# A minibinder at the active-site face of thioredoxin

The target is thioredoxin from Magnetofaba australis: MPLTKAGLPAKCGRCNQTLPPTGPSVPIVIEQADFAEQTLNAYLPVLVDFWAPWCGPCRQMAPALDLLAQQMAGRLKVVKINTDENRSLANQFQIRSIPTLMLFNKGKLEATRSGALSEAQMRSWIVETFPFLEFDA

The starting binder has 70 residues: DYPHYYIPDEDELTEEERRELARLKRNYARQKYLLEKRGASEEEIERLNRRIGRQMRRFYDRVEERKRRQ

Predicted structure:
Amino acid sequence: MPLTKAGLPAKCGRCNQTLPPTGPSVPIVIEQADFAEQTLNAYLPVLVDFWAPWCGPCRQMAPALDLLAQQMAGRLKVVKINTDENRSLANQFQIRSIPTLMLFNKGKLEATRSGALSEAQMRSWIVETFPFLEFDA
Amino acid sequence: DYPHYYIPDEDELTEEERRELARLKRNYARQKYLLEKRGASEEEIERLNRRIGRQMRRFYDRVEERKRRQ
Repeated sequence: MPLTKAGLPAKCGRCNQTLPPTGPSVPIVIEQADFAEQTLNAYLPVLVDFWAPWCGPCRQMAPALDLLAQQMAGRLKVVKINTDENRSLANQFQIRSIPTLMLFNKGKLEATRSGALSEAQMRSWIVETFPFLEFDA
Repeated sequence: DYPHYYIPDEDELTEEERRELARLKRNYARQKYLLEKRGASEEEIERLNRRIGRQMRRFYDRVEERKRRQ
């Protein structure tokens, strides 16, 4: 386990070297081939953003996603999927509007929200869905 | 109400609409590549994104209007 319960970096029990954090500190852009590994099989809960670069509301939301990924490194992972480049995956999840946010935990889709959320709205929704996660107010 | 754009499934598009969408996507990719190759500023890329966003909204609006008539 790369992180402790308190979110501190974990160490290898044999060599005592600090293990790298398992969660990224920035949103990661993935493609369909990586979806299972990066989302369904992830150790951490995953926030997925279905977006497109030409989508104004998607771009307006991006700074909140950047901040969230940084603040929640090792506790929640942020993944971005460009729907123009991944139509089959978007169709699989019936994405009918962008941005669409989805929360996954242990391979299960737990919640979906359409539309751009502010940072505060996003944090509130995440805590409602995953009460075991904590954010500073 | 949260801002968003509607996007249809590909199987909801006519063949002509699929071709038009493909042209819009290719044009965007080409223009973005040329701007980035020239070292265009983030503001220039953002202006491209806004222009393409208007084109995509108009395209999807036409698709939704056709669907309502049929």

The site surrounds the target's Pro53, Trp54, Cys55 and Pro57, takes in the loops at Ile95–Pro99 and Gly115–Leu117, and includes the charged Arg59, Asp84 and Arg87. The binder lays its N-terminal loop across this surface, with Pro3, Tyr5 and Ile7 making backbone hydrogen bonds to the target's Ala116, Ile98 and Arg96, respectively. Two binder helices supply further side chains.

All structures and outcomes here are computed, and none has been confirmed by experiment. Each design mutates the binder and is compared with the parent sequence, the best design up to that point.

## 1. Pro3→Asp

Pro3→Asp leaves the ranking essentially unchanged. The proline ring rests against the target's Pro57. Aspartate gives up that contact but keeps the backbone hydrogen bond to Ala116, while the binder's Tyr2 and Ile7 also lose packing. The backbone may matter more here than the side chain. The parent sequence keeps proline.

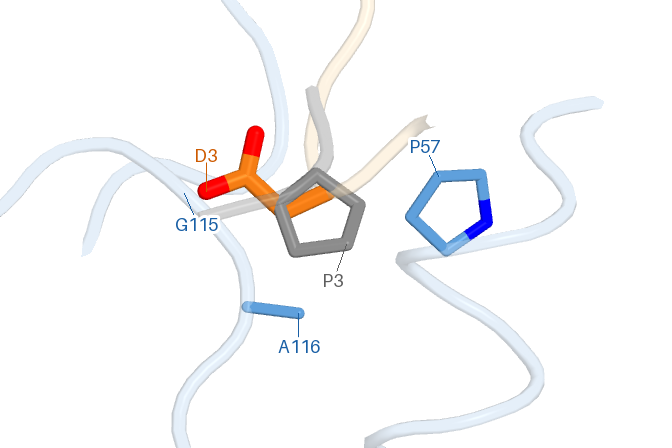
Pro3→Asp beside the target's Pro57, Gly115 and Ala116, with the old side chain in gray, the new one in orange and target residues in blue. Throughout, dashed lines are the polar contacts of just the one model drawn; some don't hold up in repeat predictions, and the text doesn't count them.

## 2. Lys25→Arg

With Lys25→Arg, the design ranks about level with the parent sequence. Lysine, in the first helix, forms a salt bridge with the target's Asp84 and lies near the like charge of Arg87. Arginine preserves both relationships and adds packing against Arg87, to no evident benefit in this design. The parent sequence is unchanged.

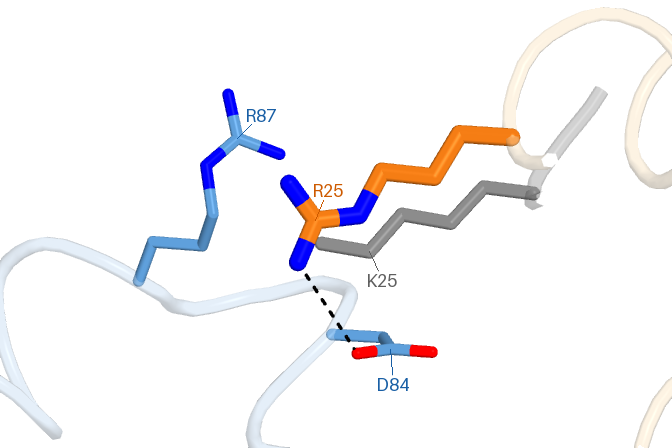
Lys25→Arg with the target's Asp84 and Arg87.

## 3. Tyr5→Phe

Tyr5→Phe is predicted to stabilize the complex. Tyrosine at this loop position lies against the target's Trp54, Cys55 and Pro57. Phenylalanine retains Trp54, Cys55 and the backbone hydrogen bond to Ile98. Elsewhere, binder Ile7 loses target Ile95, and binder Tyr60 loses Trp54.

These lost contacts do not explain the gain. One possibility is that a largely nonpolar site prefers a ring without a hydroxyl, which is costly to remove from water. Phe5 is carried forward.

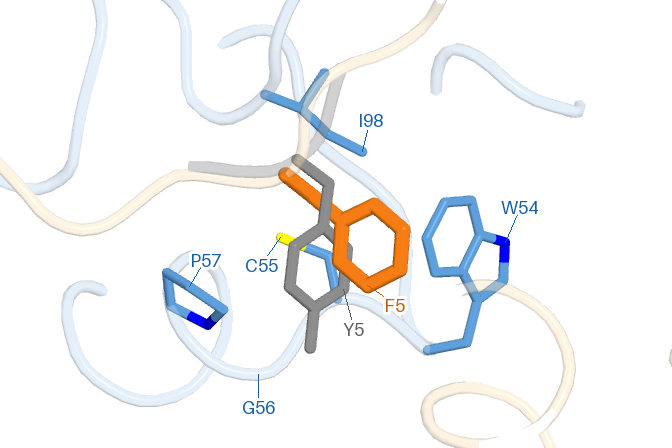
Tyr5→Phe among the target's Trp54, Cys55, Pro57 and Ile98.

## 4. Ile7→Trp

The Ile7→Trp design ranks worse. Isoleucine sits against the target's Arg96 and Ile98. Tryptophan keeps both, along with the backbone hydrogen bond to Arg96, and also reaches Thr83 and Ile95. Wider contact need not mean a better fit, and the rigid indole may be too bulky for this position in the loop. Isoleucine stays.

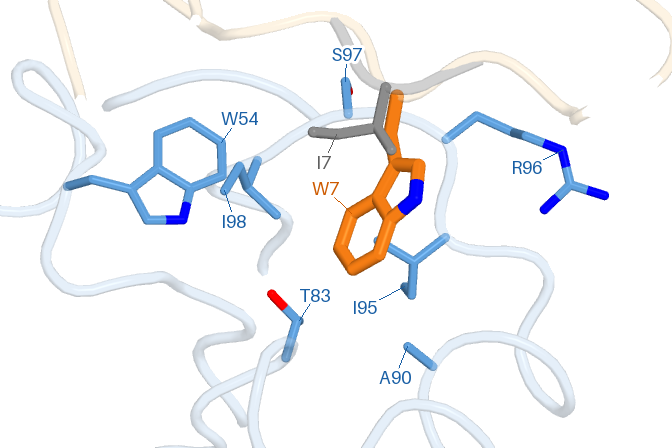
Ile7→Trp with the target's Trp54, Thr83 and the Ile95–Ile98 segment.

## 5. Asn49→Ile

Asn49→Ile is predicted to destabilize the complex severely. In the parent sequence, this asparagine of the second helix touches the target's Pro53 and Trp54. The mutant cannot be placed reliably on the target, so its contacts offer no explanation. A β-branched, nonpolar side chain may fit poorly where the small amide sits. The mutation is dropped.

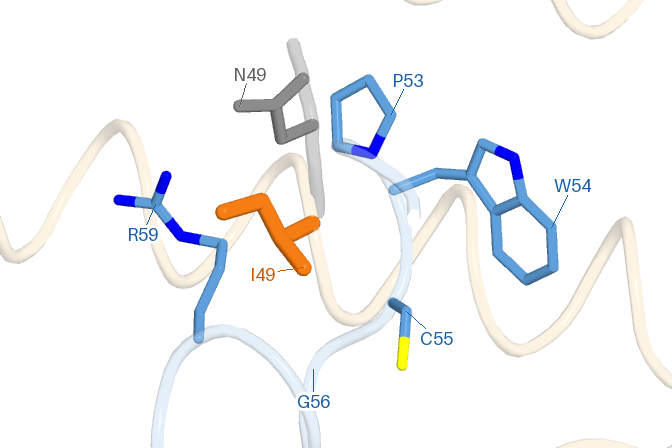
Asn49→Ile near the target's Pro53, Trp54 and Arg59.

## 6. Ile7→Asn

Ile7→Asn ranks worse than the parent sequence. Asparagine holds the backbone pairing with the target's Arg96 and adds a hydrogen bond to the backbone of Ile95, but its packing shifts from Ile98 to Ser97. The salt bridge from binder Glu10 to target Arg87 also disappears. The new polar bond apparently fails to repay these losses, and the mutation is not kept.

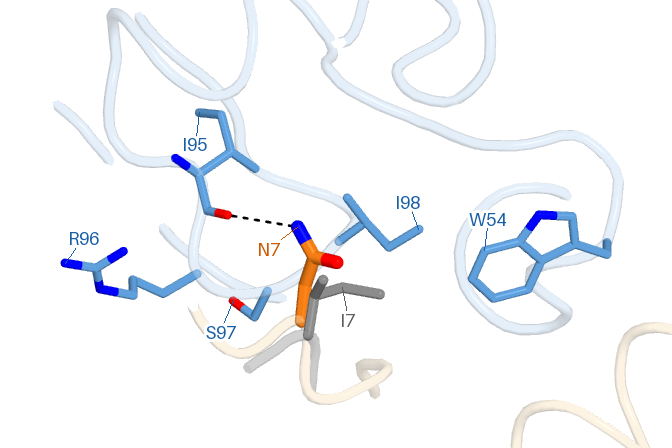
Ile7→Asn alongside the target's Ile95, Arg96, Ser97 and Ile98.

## 7. Glu46→Phe

Predicted stability hardly changes with Glu46→Phe. Glutamate, in the second helix, lies against the target's Arg59 and forms a salt bridge with it, whereas phenylalanine only grazes that arginine. The ion pair seems to contribute little, as is common when water competes for both charges. The parent sequence retains glutamate.

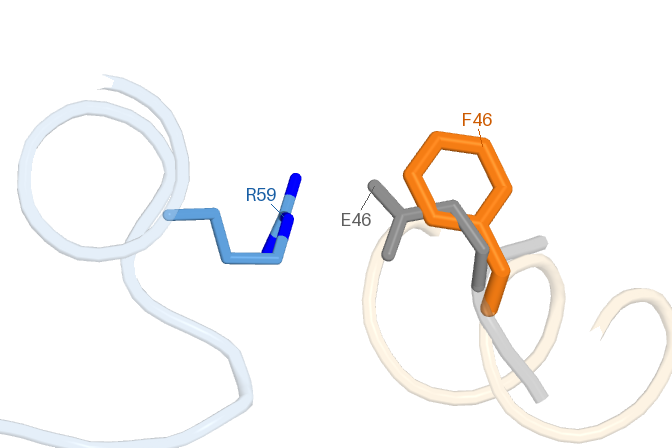
Glu46→Phe opposite the target's Arg59.

## 8. Tyr2→Met

Tyr2→Met has no appreciable effect on the ranking. Tyrosine covers the target's Gly115, Leu117 and Gln121, while methionine finds no lasting partner. The binder's Glu10 also loses its salt bridge to target Arg87. The aromatic contact near the chain's end therefore looks dispensable, although tyrosine remains in the parent sequence.

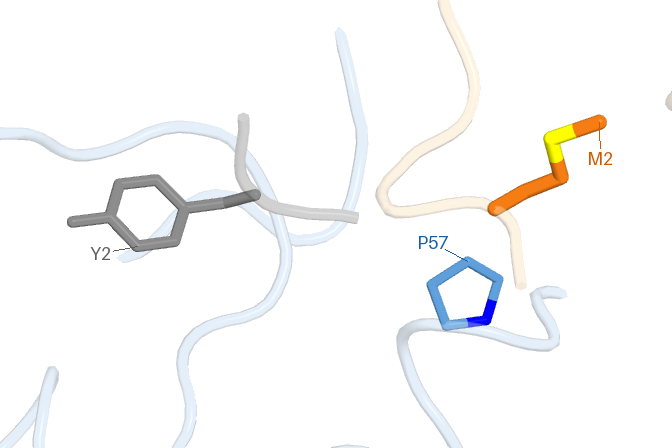
Tyr2→Met near the target's Pro57, with the old binder superimposed on the new pose.

## 9. Ile7→Leu

The Ile7→Leu design ranks about the same as the parent sequence. Leucine preserves the backbone hydrogen bond and the packing against the target's Arg96 and Ile98, and adds Ser97. Binder Tyr2 parts from target Gln121. Taken with tryptophan and asparagine, this suggests that position 7 suits a medium-sized aliphatic group, with some freedom in its branching. Isoleucine is retained.

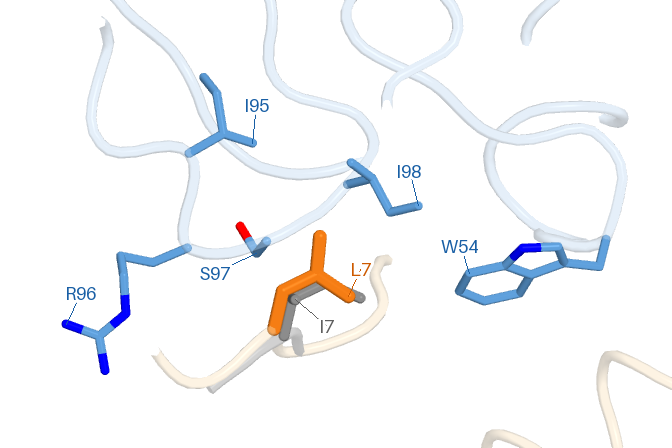
Ile7→Leu with the target's Trp54 and the Ile95–Ile98 segment.

## 10. Gly53→Ser

Gly53→Ser is predicted to destabilize the complex. This glycine in the binder's second helix only brushes the target's Trp54, and serine makes similarly faint contact with Trp54 and Gly56. However, binder Asn49 loses its packing against target Pro53. Even a small side chain may nudge the helix away from a close approach. Glycine stays.

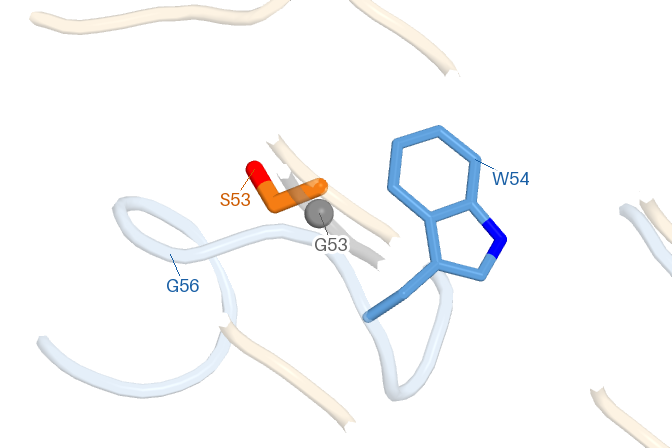
The binder's Gly53→Ser beside the target's Trp54 and Gly56.

## 11. Met56→Val

With Met56→Val, the design ranks worse. Both side chains touch the target's Trp54 from the second helix, but the contact between binder Asn49 and target Pro53 is again lost. Valine is shorter, β-branched and less favorable in a helix, so it may alter how this segment sits against the target. It is not adopted.

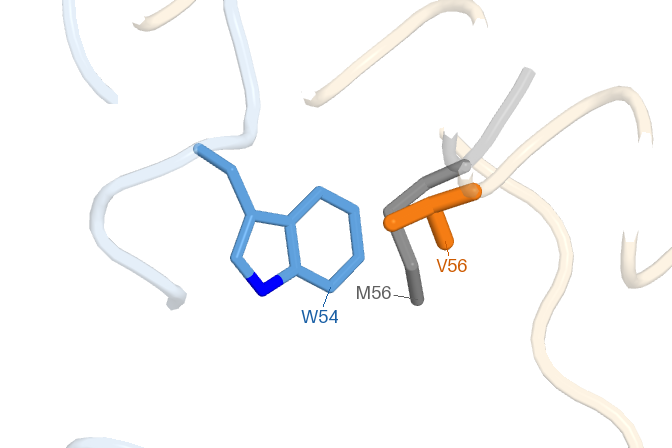
The binder's Met56→Val against the target's Trp54.

## 12. Tyr28→Ile

Tyr28→Ile ranks far worse. In the parent sequence, the tyrosine extends from the first helix to the target's Trp54. With isoleucine, no trustworthy arrangement of the complex emerges. A plausible inference is that a compact aliphatic group cannot replace the reach and flat surface of the ring. Tyrosine is kept.

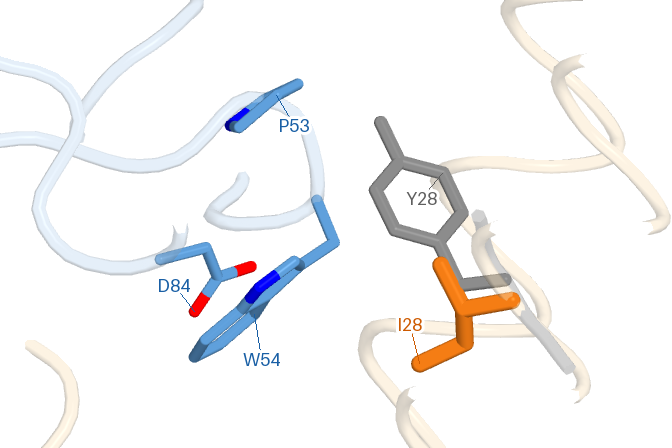
Tyr28→Ile with the target's Pro53, Trp54 and Asp84.

## 13. Asp9→Tyr

Asp9→Tyr is predicted to be roughly neutral. The loop aspartate lies against the target's Arg96 and pairs with its charge. Tyrosine forfeits the salt bridge but touches both Arg96 and Gln94. Either the added packing compensates or the ion pair is worth little. The parent sequence keeps aspartate.

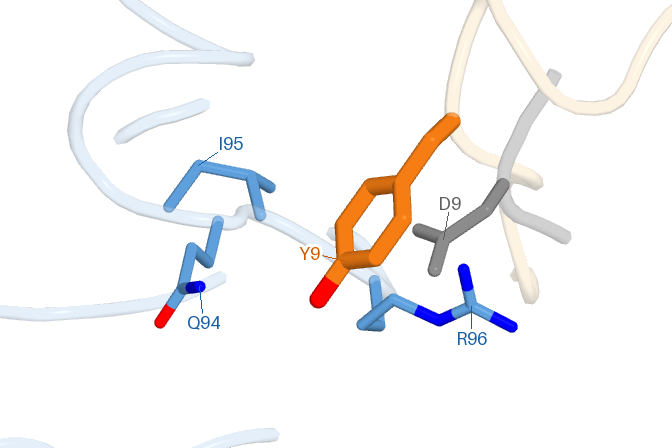
Asp9→Tyr beside the target's Gln94, Ile95 and Arg96.

## 14. Lys25→Arg

Lys25→Arg, now made in a parent sequence containing Phe5, ranks better. Arginine keeps lysine's packing and salt bridge with the target's Asp84 and also lies against Arg87. Guanidinium groups can associate despite their like charges, particularly near a carboxylate, which may help here.

Much the same contacts bring no gain in design 2, however, so they do not explain the difference. The benefit may depend on the surrounding sequence. Arg25 is carried forward.

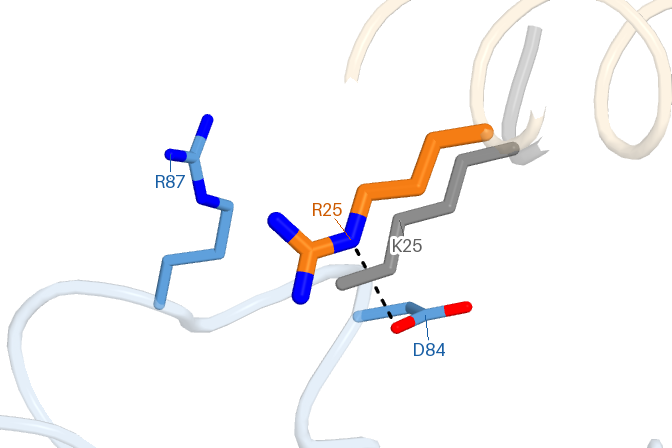
Lys25→Arg shown with the target's Asp84 and Arg87.

## 15. Met56→Arg

Met56→Arg is predicted to stabilize the complex greatly. Methionine offers only packing against the target's Trp54. Arginine maintains that contact and adds a salt bridge to Asp84, although binder Tyr28 loses a contact with target Pro53.

Unlike valine, arginine has a long, flexible chain that can lie along the indole and deliver a charge beyond it. This double role probably accounts for the gain. Arg56 joins Phe5 and Arg25 in the parent sequence.

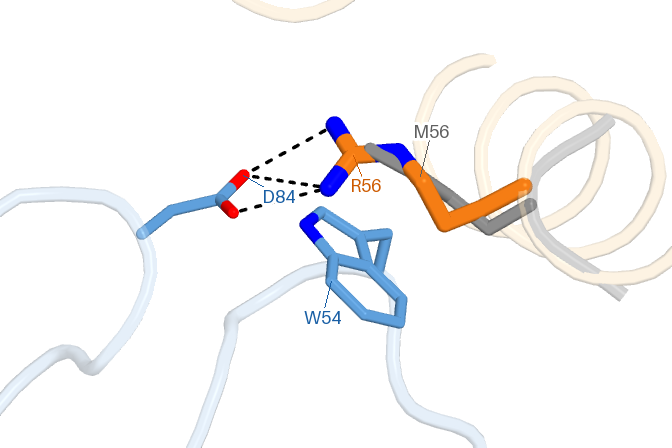
The binder's Met56→Arg with the target's Trp54 and Asp84.

## 16. Arg25→Asn

The Arg25→Asn design ranks far worse. Asparagine hydrogen-bonds to the target's Arg87 but loses the salt bridge to Asp84 and the packing against both residues. Binder Ile7 also loses its packing against target Ile95 and Arg96. Since lysine and arginine both reach Asp84, a long cationic side chain appears to be worth more than relief from the nearby like charge. Arginine stays.

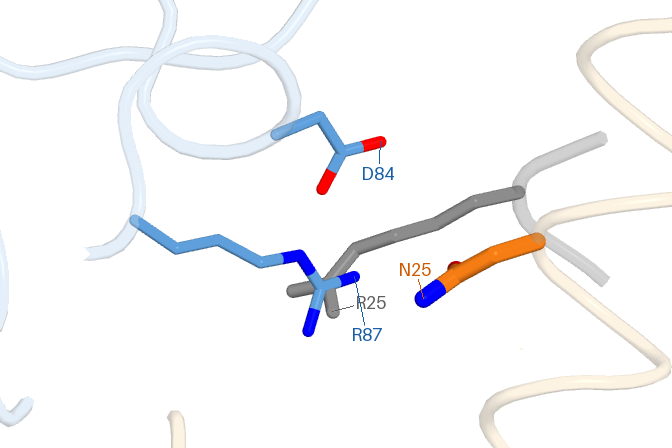
Arg25→Asn facing the target's Asp84 and Arg87.

## 17. Pro3→Ala

Pro3→Ala makes little difference to the ranking. Alanine reproduces proline's contact with the target's Pro57 and its backbone hydrogen bond to Ala116, while binder Ile7 loses touch with target Ile95. As with aspartate, the result suggests that the proline ring is not required. The parent sequence is unchanged.

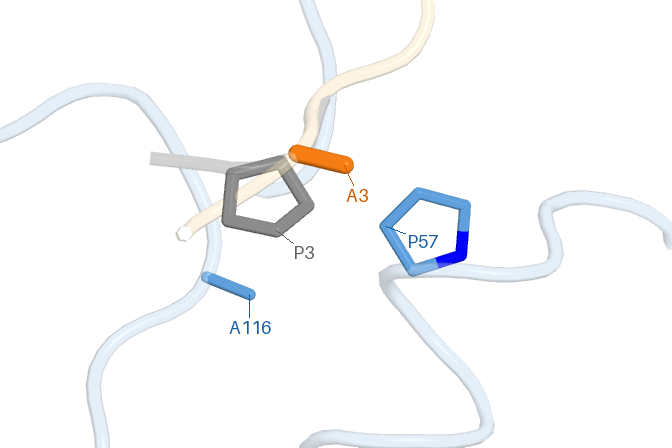
Pro3→Ala with the target's Pro57 and Ala116.

## The resulting binder

The best design carries Tyr5→Phe + Lys25→Arg + Met56→Arg. It ranks far better than the starting binder, and its interface is predicted with confidence.

Its sequence is: DYPHFYIPDEDELTEEERRELARLRRNYARQKYLLEKRGASEEEIERLNRRIGRQRRRFYDRVEERKRRQ

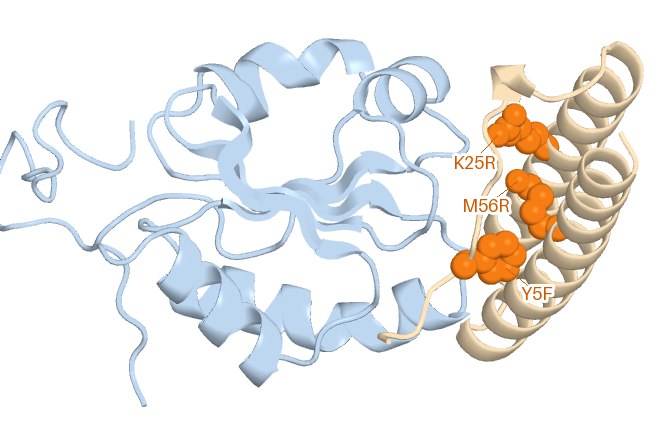
The whole final complex, with the target in pale blue, the binder in pale orange and the side chains of Tyr5→Phe + Lys25→Arg + Met56→Arg as orange spheres.

## What this target wants from a binder

The predictions favor a binder that surrounds the target's Trp54 and offers positive charge to its Asp84. The binder's Phe5, Tyr28, Asn49, Ile52 and Arg56 all meet the tryptophan, while Arg25 and Arg56 share the aspartate. Position 5 does better with phenylalanine than with tyrosine, position 25 favors a long cation, and position 56 does best with arginine, which supplies packing and charge together.

In the binder's loop, positions 3, 5 and 7 pair with the target's backbone, and position 7 favors isoleucine or leucine. The substitutions tried at binder positions 2, 3, 9 and 46 are tolerated, even where they remove packing or a salt bridge.

The predictions disfavor a bulky aromatic or small polar residue at position 7 and a short neutral one at 25. On the helical faces next to the target's Trp54, they favor keeping Tyr28, Asn49 and Gly53, and avoiding β-branched replacements such as isoleucine at 28 or 49 and valine at 56.